A protein surface rich in threonine and asparagine poses a chemical problem: its polar groups are already well served by water, so a binder must replace those hydrogen bonds while finding carbon to pack against. The site here, on the HTH-type transcriptional regulator MalT from Methylobacterium oxalidis, mixes such residues with tyrosines and basic side chains across helices and loops. The binder is a nanobody, numbered sequentially along its chain rather than by an antibody scheme. All structures, and all gains or losses in binding, are computed rather than measured.

Target sequence: MKEPQKILSLTPGILKLSDTFTHREKEIINCVLLGLSNREIASELFISENTVKTHLYNIYQKYGVRNRTSLLHKLNHKP

Starting nanobody: QVQLQESGGGLVQPGGSLRLSCAASGSTSSINQMGWYRQAPGKQREQVATIYDDGSADYADSVKGRFTISRDNAKNTVYLQMNSLKPEDTAVYYCNAMTPVDDEGAEHSWGQGTQVTVSS

Modelled complex:
Amino acid sequence: MKEPQKILSLTPGILKLSDTFTHREKEIINCVLLGLSNREIASELFISENTVKTHLYNIYQKYGVRNRTSLLHKLNHKP
Amino acid sequence: QVQLQESGGGLVQPGGSLRLSCAASGSTSSINQMGWYRQAPGKQREQVATIYDDGSADYADSVKGRFTISRDNAKNTVYLQMNSLKPEDTAVYYCNAMTPVDDEGAEHSWGQGTQVTVSS
């Protein structure tokens, strides 16, 4: 039986994705879903644009996508 | 290529402190982030702390307020100050570095790990 690292009661697909991403990565995903540019994300979260890009690289790798357009497609994709 | 060398692990009592170090060598100019992961026996490897080019840091919820990641001025060595250690912090701690490969891809380099054991 798998030991839970964090007890979550959300939908299974979203829960799986939430457990994979860091807190900052989740914030950036939310900003991407709101349509913010990298510069706007950097301003909103008080980090550099290069650091936003770094977080996006990690998000792309975890989701198995290559770019922002593919990320948005996958985030909007129904299970 | 990037090579990572961890040090500073050991045995400590609950409530104690340790400071881990990770020195990067090789093609270090392109490293965008460095950080620490840990893996306890029978568990998945989990993120502990990450530091980015701009000095911002992320922490796992379980270590916030107890652990601090920092970096030297040359940005090739990162440290993890671990305070108020608990038995559940017992794990092998791995250093990690991320290097972009292109605009959308990245490589991760890993150290061999250093054991941290919290037991009285």

Each step mutates the running best, initially this nanobody.

Step 1. Does the p.Asp54His, p.Glu104Gln variant enhance binding to MalT?

Result: No, predicted binding falls sharply. Binder Asp54, in CDR2, hydrogen-bonds to the target's Ser48 backbone and Thr51, while CDR3's Glu104 rests against target Arg66 and Asn67. The variant cannot be placed reliably. Histidine may fit poorly where a compact carboxylate sat, though either mutation could be responsible.

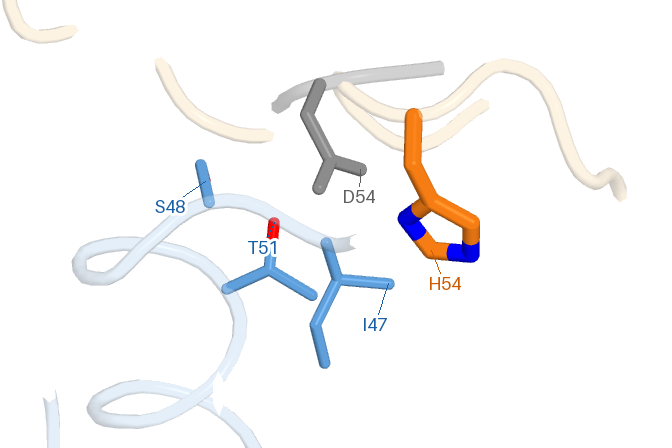
Position 54 with p.Asp54His near target Ile47, Ser48 and Thr51, the old side chain gray, the new orange and target residues blue. In every panel, a dashed line is a polar contact in that particular model; some don't hold up in repeat predictions, and the text doesn't count them.

Step 2. What happens to binding with p.Thr28Ile, p.Ser30Gly and p.Glu104Tyr?

Result: It likely stays put. The two CDR1 positions make no lasting contact before or after. Binder Tyr104 keeps the packing on target Arg66, suggesting that an acid is unnecessary there.

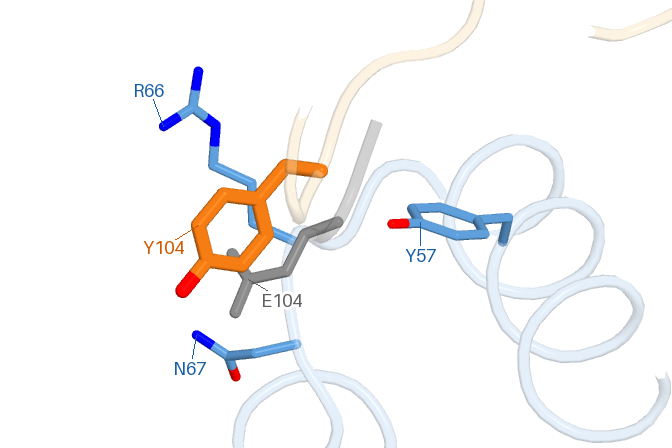
The p.Glu104Tyr mutation beside target Tyr57, Arg66 and Asn67.

Step 3. Would the p.Asp53Ser, p.Met98Leu, p.Glu104Tyr variant be preferred over the running best?

Result: No, the running best is predicted to bind far better. Binder Asp53 hydrogen-bonds to target Asn50, and CDR3's Met98 lies against target Thr54 and Tyr57. No dependable binding mode remains. Serine's shorter reach is one possible cause.

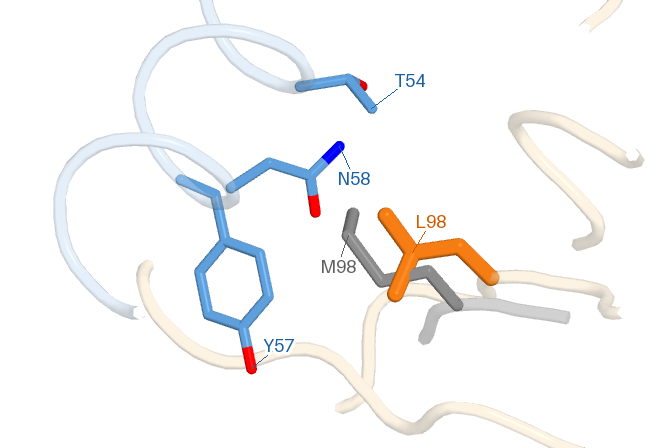
The p.Met98Leu mutation beside target Thr54, Tyr57 and Asn58.

Step 4. Does combining p.Asp53Ile and p.Asp54Gln enhance binding?

Result: No, computed binding drops steeply, and placement becomes uncertain. Both CDR2 aspartates, which bond to target Ser48, Asn50 and Thr51, are gone. Isoleucine's side chain cannot hydrogen-bond, and glutamine is longer and uncharged.

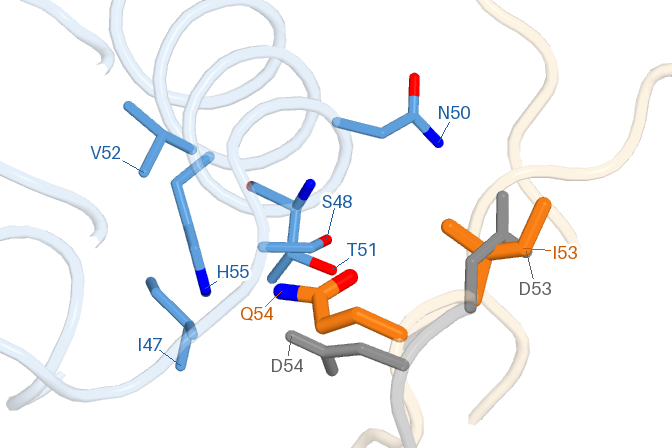
The p.Asp53Ile, p.Asp54Gln variant laid onto the earlier pose, near target Ser48, Asn50 and Thr51.

Step 5. What happens to binding with p.Glu104Tyr, p.Gly105Arg and p.His108Glu?

Result: It likely goes down, with no trustworthy pose. In the running best, binder Glu104 meets target Arg66 and Asn67, binder Gly105 has no stable partner, and binder His108 hydrogen-bonds to target Gln61. Glutamate might disturb that bond or the shape of CDR3.

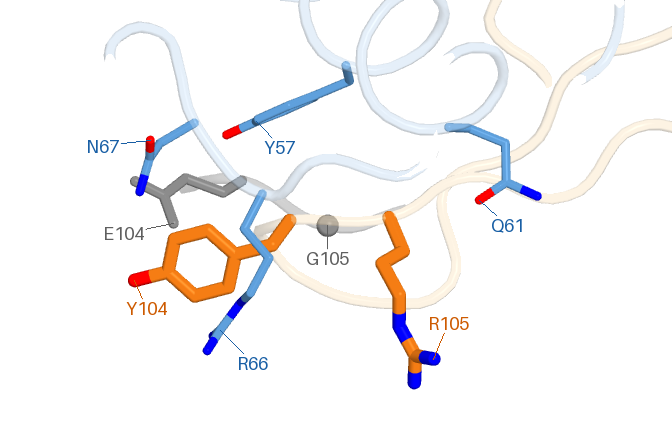
The p.Glu104Tyr and p.Gly105Arg mutations near target Tyr57, Gln61, Arg66 and Asn67.

Step 6. Would the p.Met98Gln, p.Asp102Gly variant be preferred over the running best?

Result: No; neither is predicted to bind better. Binder position 98 trades packing on target Thr54 and Tyr57 for a hydrogen bond to target Asn58. Binder positions 100 and 102 lose their packing and faint contact, respectively, with target Tyr57. The new bond may offset these losses.

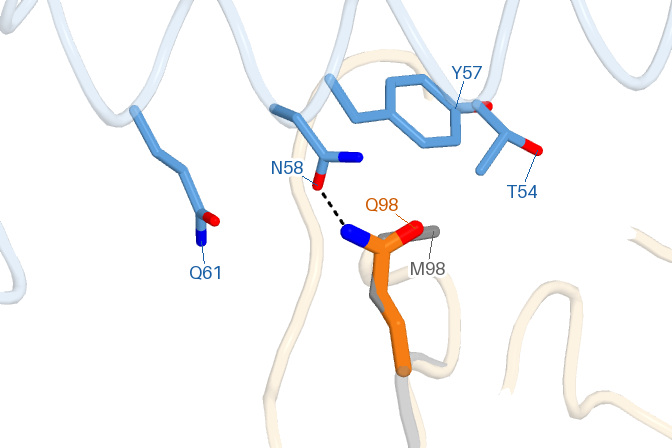
The p.Met98Gln mutation near target Thr54, Tyr57, Asn58 and Gln61, with the old binder laid onto the new pose.

Step 7. Does the p.Asp54Asn, p.Ser56Gly variant enhance binding?

Result: No, modelled binding is much weaker, and the orientation is unresolved. Asparagine keeps aspartate's size but loses its charge, perhaps weakening the bonds to target Ser48 and Thr51. Binder Ser56 only grazes target Ile47 and Thr51, but glycine could also loosen CDR2.

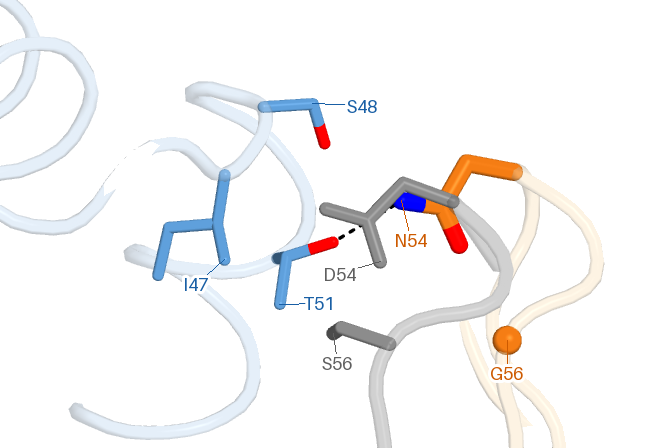
The p.Asp54Asn and p.Ser56Gly mutations beside target Ile47, Ser48 and Thr51.

Step 8. What happens to binding with p.Asn32Gln, p.Met98Thr and p.Asp102Phe?

Result: It likely falls a long way. Binder Asn32, in CDR1, hydrogen-bonds to target Thr54, Met98 packs on target Thr54 and Tyr57, and Asp102 skims that tyrosine. All three change size, but without a credible pose the cause stays open.

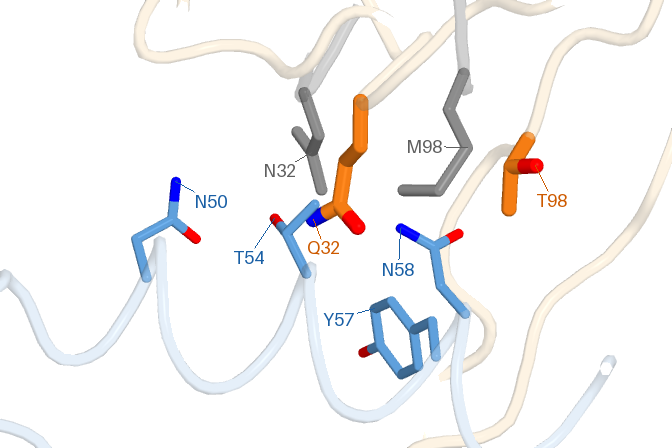
The p.Asn32Gln and p.Met98Thr mutations near target Asn50, Thr54, Tyr57 and Asn58.

Step 9. Would the p.Ser56His, p.Glu104Lys variant be preferred over the running best?

Result: No, the prediction strongly favors the running best, and the variant finds no reliable placement. Lysine could be repelled by target Arg66, which glutamate touched, or histidine could crowd target Ile47 and Thr51, which serine merely brushed.

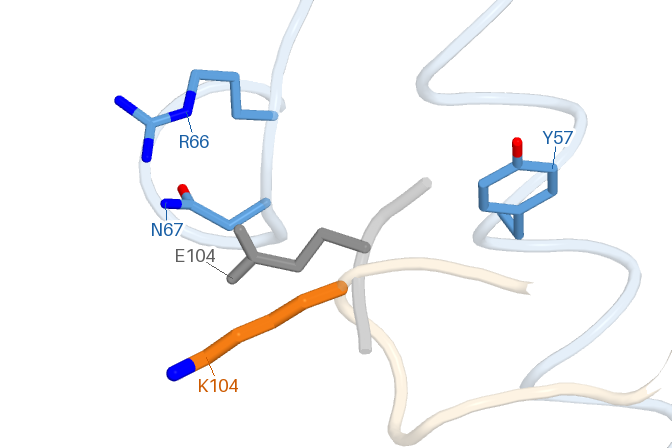
The p.Glu104Lys mutation beside target Tyr57, Arg66 and Asn67.

Step 10. Does the p.Glu104Tyr, p.Gly105Arg variant enhance binding?

Result: Yes, predicted binding improves, making this the running best. Binder Tyr104 packs on target Arg66, a pairing that suits an aromatic ring, and no longer on Asn67. Binder Arg105, like the glycine, has no lasting partner, so contacts do not explain the gain. Step 5 differs only by p.His108Glu, which is therefore harmful in this background.

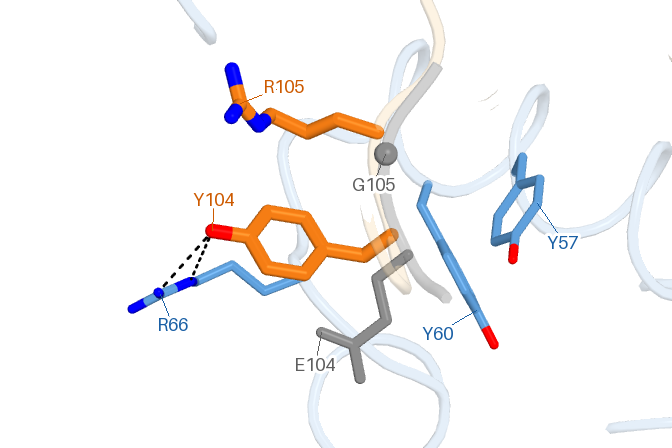
The p.Glu104Tyr and p.Gly105Arg mutations near target Tyr57, Tyr60 and Arg66, with the old binder laid onto the new pose.

Step 11. What happens to binding with p.Asn32Asp and p.Pro100Leu?

Result: It likely goes up, and both are kept. Binder Pro100 scarcely reached target Tyr57, whereas leucine packs against target Lys53, Thr54 and Tyr57, plausibly burying more carbon. Binder position 32 moves its hydrogen bond from target Thr54 to Asn50. The CDR2 aspartates also add contacts with target Ser48, Asn50 and Thr51.

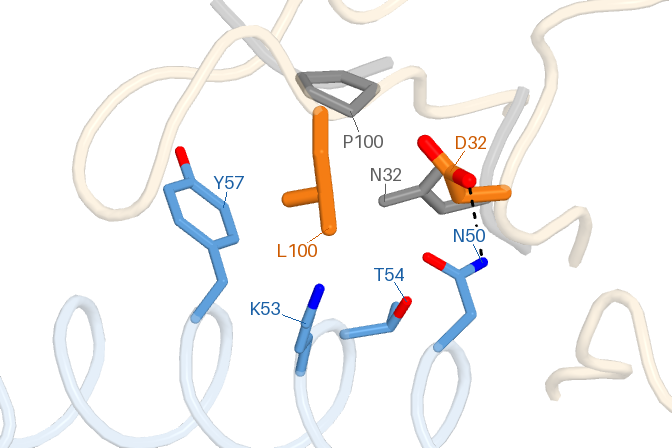
The p.Asn32Asp and p.Pro100Leu mutations beside target Asn50, Lys53, Thr54 and Tyr57.

Step 12. Would the p.Asp32Asn, p.Ala57Thr, p.Met98Leu variant be preferred over the running best?

Result: Yes, it is predicted to bind better and takes over. The restored binder Asn32 leaves target Asn50 to pack on Thr54. Binder Leu98 meets target Tyr57 as methionine did, and binder position 57 stays out of contact. Binder Asp53 and Asp58 lose their bonds to target Asn50 and Thr22, respectively. The contacts leave the gain unexplained, though leucine's lower flexibility might help.

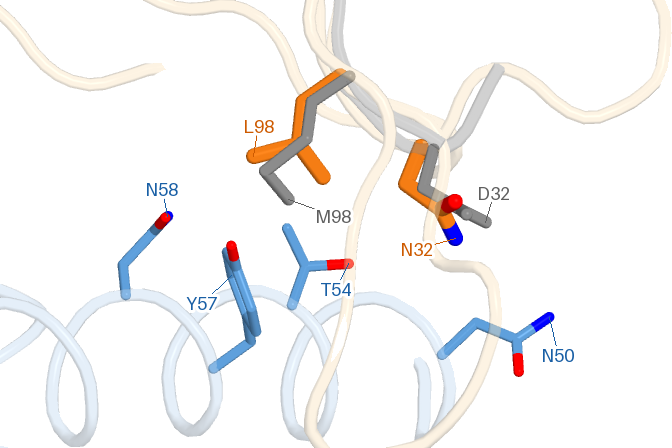
The p.Met98Leu and p.Asp32Asn mutations near target Asn50, Thr54, Tyr57 and Asn58.

Step 13. Does the p.Met34Ile, p.Ser56Thr, p.Asp58Tyr variant enhance binding?

Result: Yes, computed binding rises, and all three carry forward. In CDR2, Asp58 only brushed target Thr22, Arg24 and His55, whereas tyrosine packs on Thr22, possibly widening the interface. Binder position 56 still grazes target Ile47 and Thr51, and position 34 remains out of contact. No mutation can be credited alone.

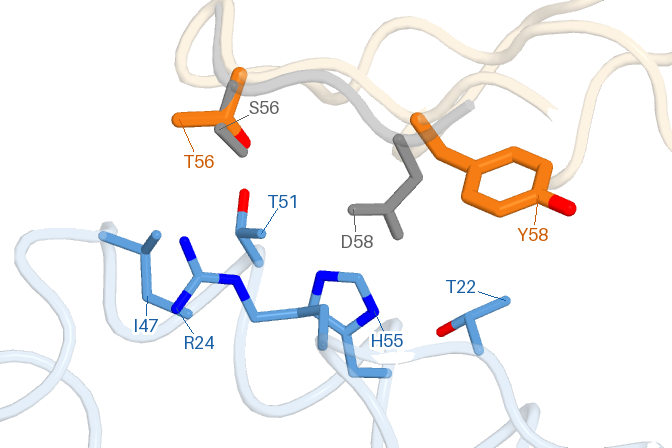
The p.Asp58Tyr and p.Ser56Thr mutations near target Thr22, Arg24, Ile47, Thr51 and His55.

Step 14. What happens to binding with p.Tyr58Thr, p.Leu98Tyr and p.Leu100Phe?

Result: It likely goes down sharply, despite added contacts. Binder Tyr98 gains hydrogen bonds to the target's Thr54 backbone and Asn58, and Phe100 extends leucine's packing to target Thr54. However, binder Thr58 loses target Thr22, and binder Asn32 loses target Thr54. Those losses, or crowding by two rings, may outweigh the additions.

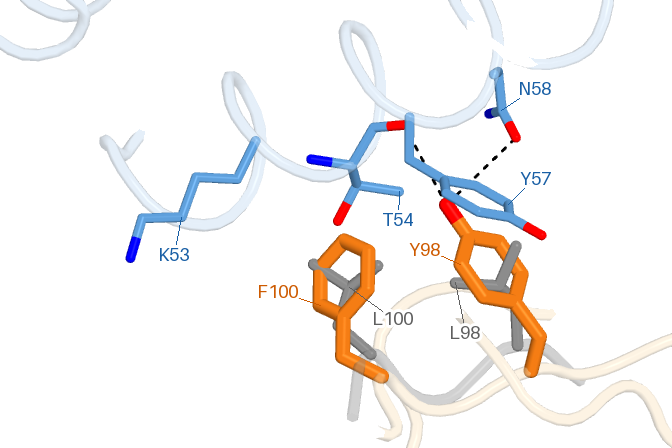
The p.Leu100Phe and p.Leu98Tyr mutations beside target Lys53, Thr54, Tyr57 and Asn58.

Step 15. Would the p.Thr28Ile, p.Asp102Gly variant be preferred over the running best?

Result: No; predicted binding is about equal. Neither binder position holds onto the target before or after, which probably explains the indifference.

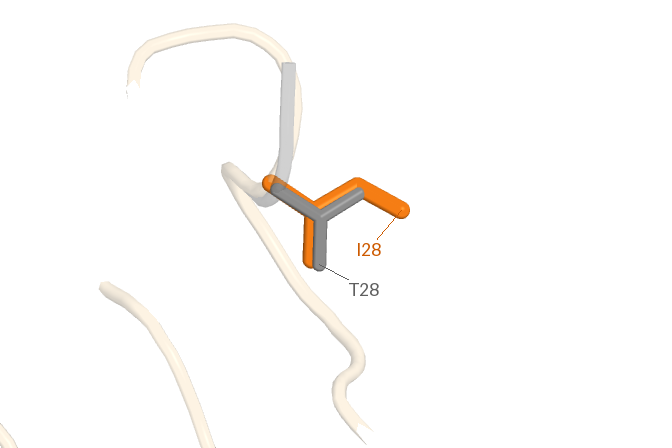
The p.Thr28Ile mutation, with no target residue close enough to draw.

Step 16. Does the p.Thr56Ile, p.Asp103Ser variant enhance binding?

Result: No, modelled binding declines steeply. Binder Ile56 turns a glancing contact into packing on target Ile47, while position 103 loses its slight touch on target Lys53 and still skims Tyr60. These shifts hardly explain the drop, although removing an acid near lysine could contribute.

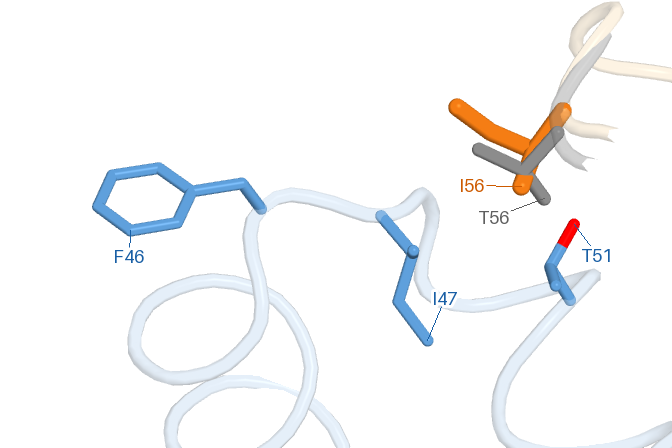
The p.Thr56Ile mutation beside target Phe46, Ile47 and Thr51.

Step 17. What happens to binding with p.Leu98Ser, p.Asp103Phe and p.Arg105Leu?

Result: It likely drops heavily, leaving no convincing pose. Serine probably cannot replace leucine's packing on target Tyr57. CDR3 also loses two charged residues that lightly touched the target, Asp103 near target Lys53 and Tyr60, and Arg105 near target Tyr57.

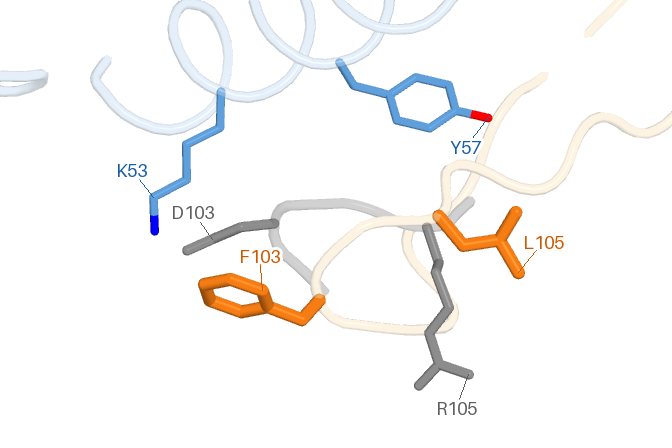
The p.Asp103Phe and p.Arg105Leu mutations laid onto the earlier pose, near target Lys53 and Tyr57.

Step 18. Would the p.Tyr58Trp, p.Tyr104Phe, p.His108Asn variant be preferred over the running best?

Result: No, the running best is expected to bind better. Binder Trp58 retains target Thr22, but position 104, by now on target Tyr60 and Asn67, shifts to Arg66 and Asn67. Binder position 108 loses its faint contact with target Tyr57. Losing the tyrosine hydroxyls or the histidine may matter; the contacts do not decide.

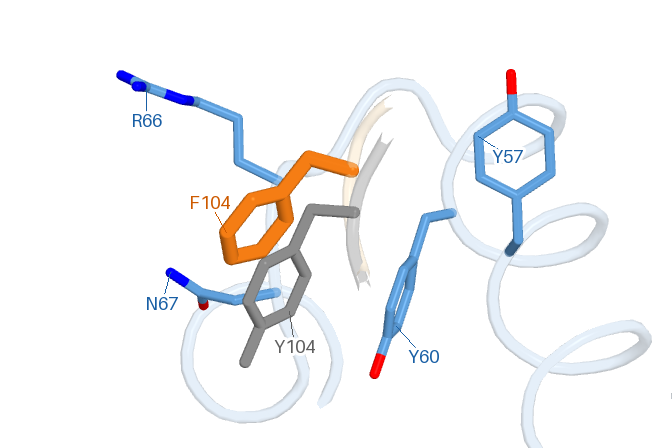
The p.Tyr104Phe mutation beside target Tyr57, Tyr60, Arg66 and Asn67.

The overall best is the step 13 design, with a confidently modelled interface and far better predicted binding than the start. It carries p.Met34Ile, p.Ser56Thr, p.Ala57Thr, p.Asp58Tyr, p.Met98Leu, p.Pro100Leu, p.Glu104Tyr and p.Gly105Arg.

Final nanobody: QVQLQESGGGLVQPGGSLRLSCAASGSTSSINQIGWYRQAPGKQREQVATIYDDGTTYYADSVKGRFTISRDNAKNTVYLQMNSLKPEDTAVYYCNALTLVDDYRAEHSWGQGTQVTVSS

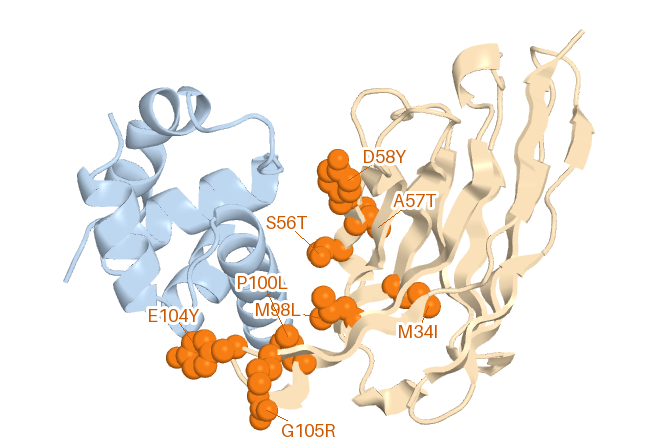
The final complex, target pale blue and binder pale orange, with side chains that differ from the start as orange spheres.

The predictions favor a polar core flanked by packing side chains. Binder Asp53 and Asp54 supply short carboxylates to target Thr51 and Ser48. Binder Asn32, Gln33 and Tyr52 cover target Thr54, with the glutamine bonding to target Asn58. Leucines at binder positions 98 and 100, with Ala106, suit target Tyr57. At the edges, binder Tyr58 meets target Thr22, and binder Tyr104 meets target Tyr60 and Asn67.

The predictions disfavor glutamate at binder position 108 and every variant replacing Asp53, Asp54 or Asp103. Variants with lysine at 104, bulky residues at 56, or paired rings at 98 and 100 also fare poorly. Most of these warnings come from combined mutations, and extra contacts alone do not ensure better predicted binding.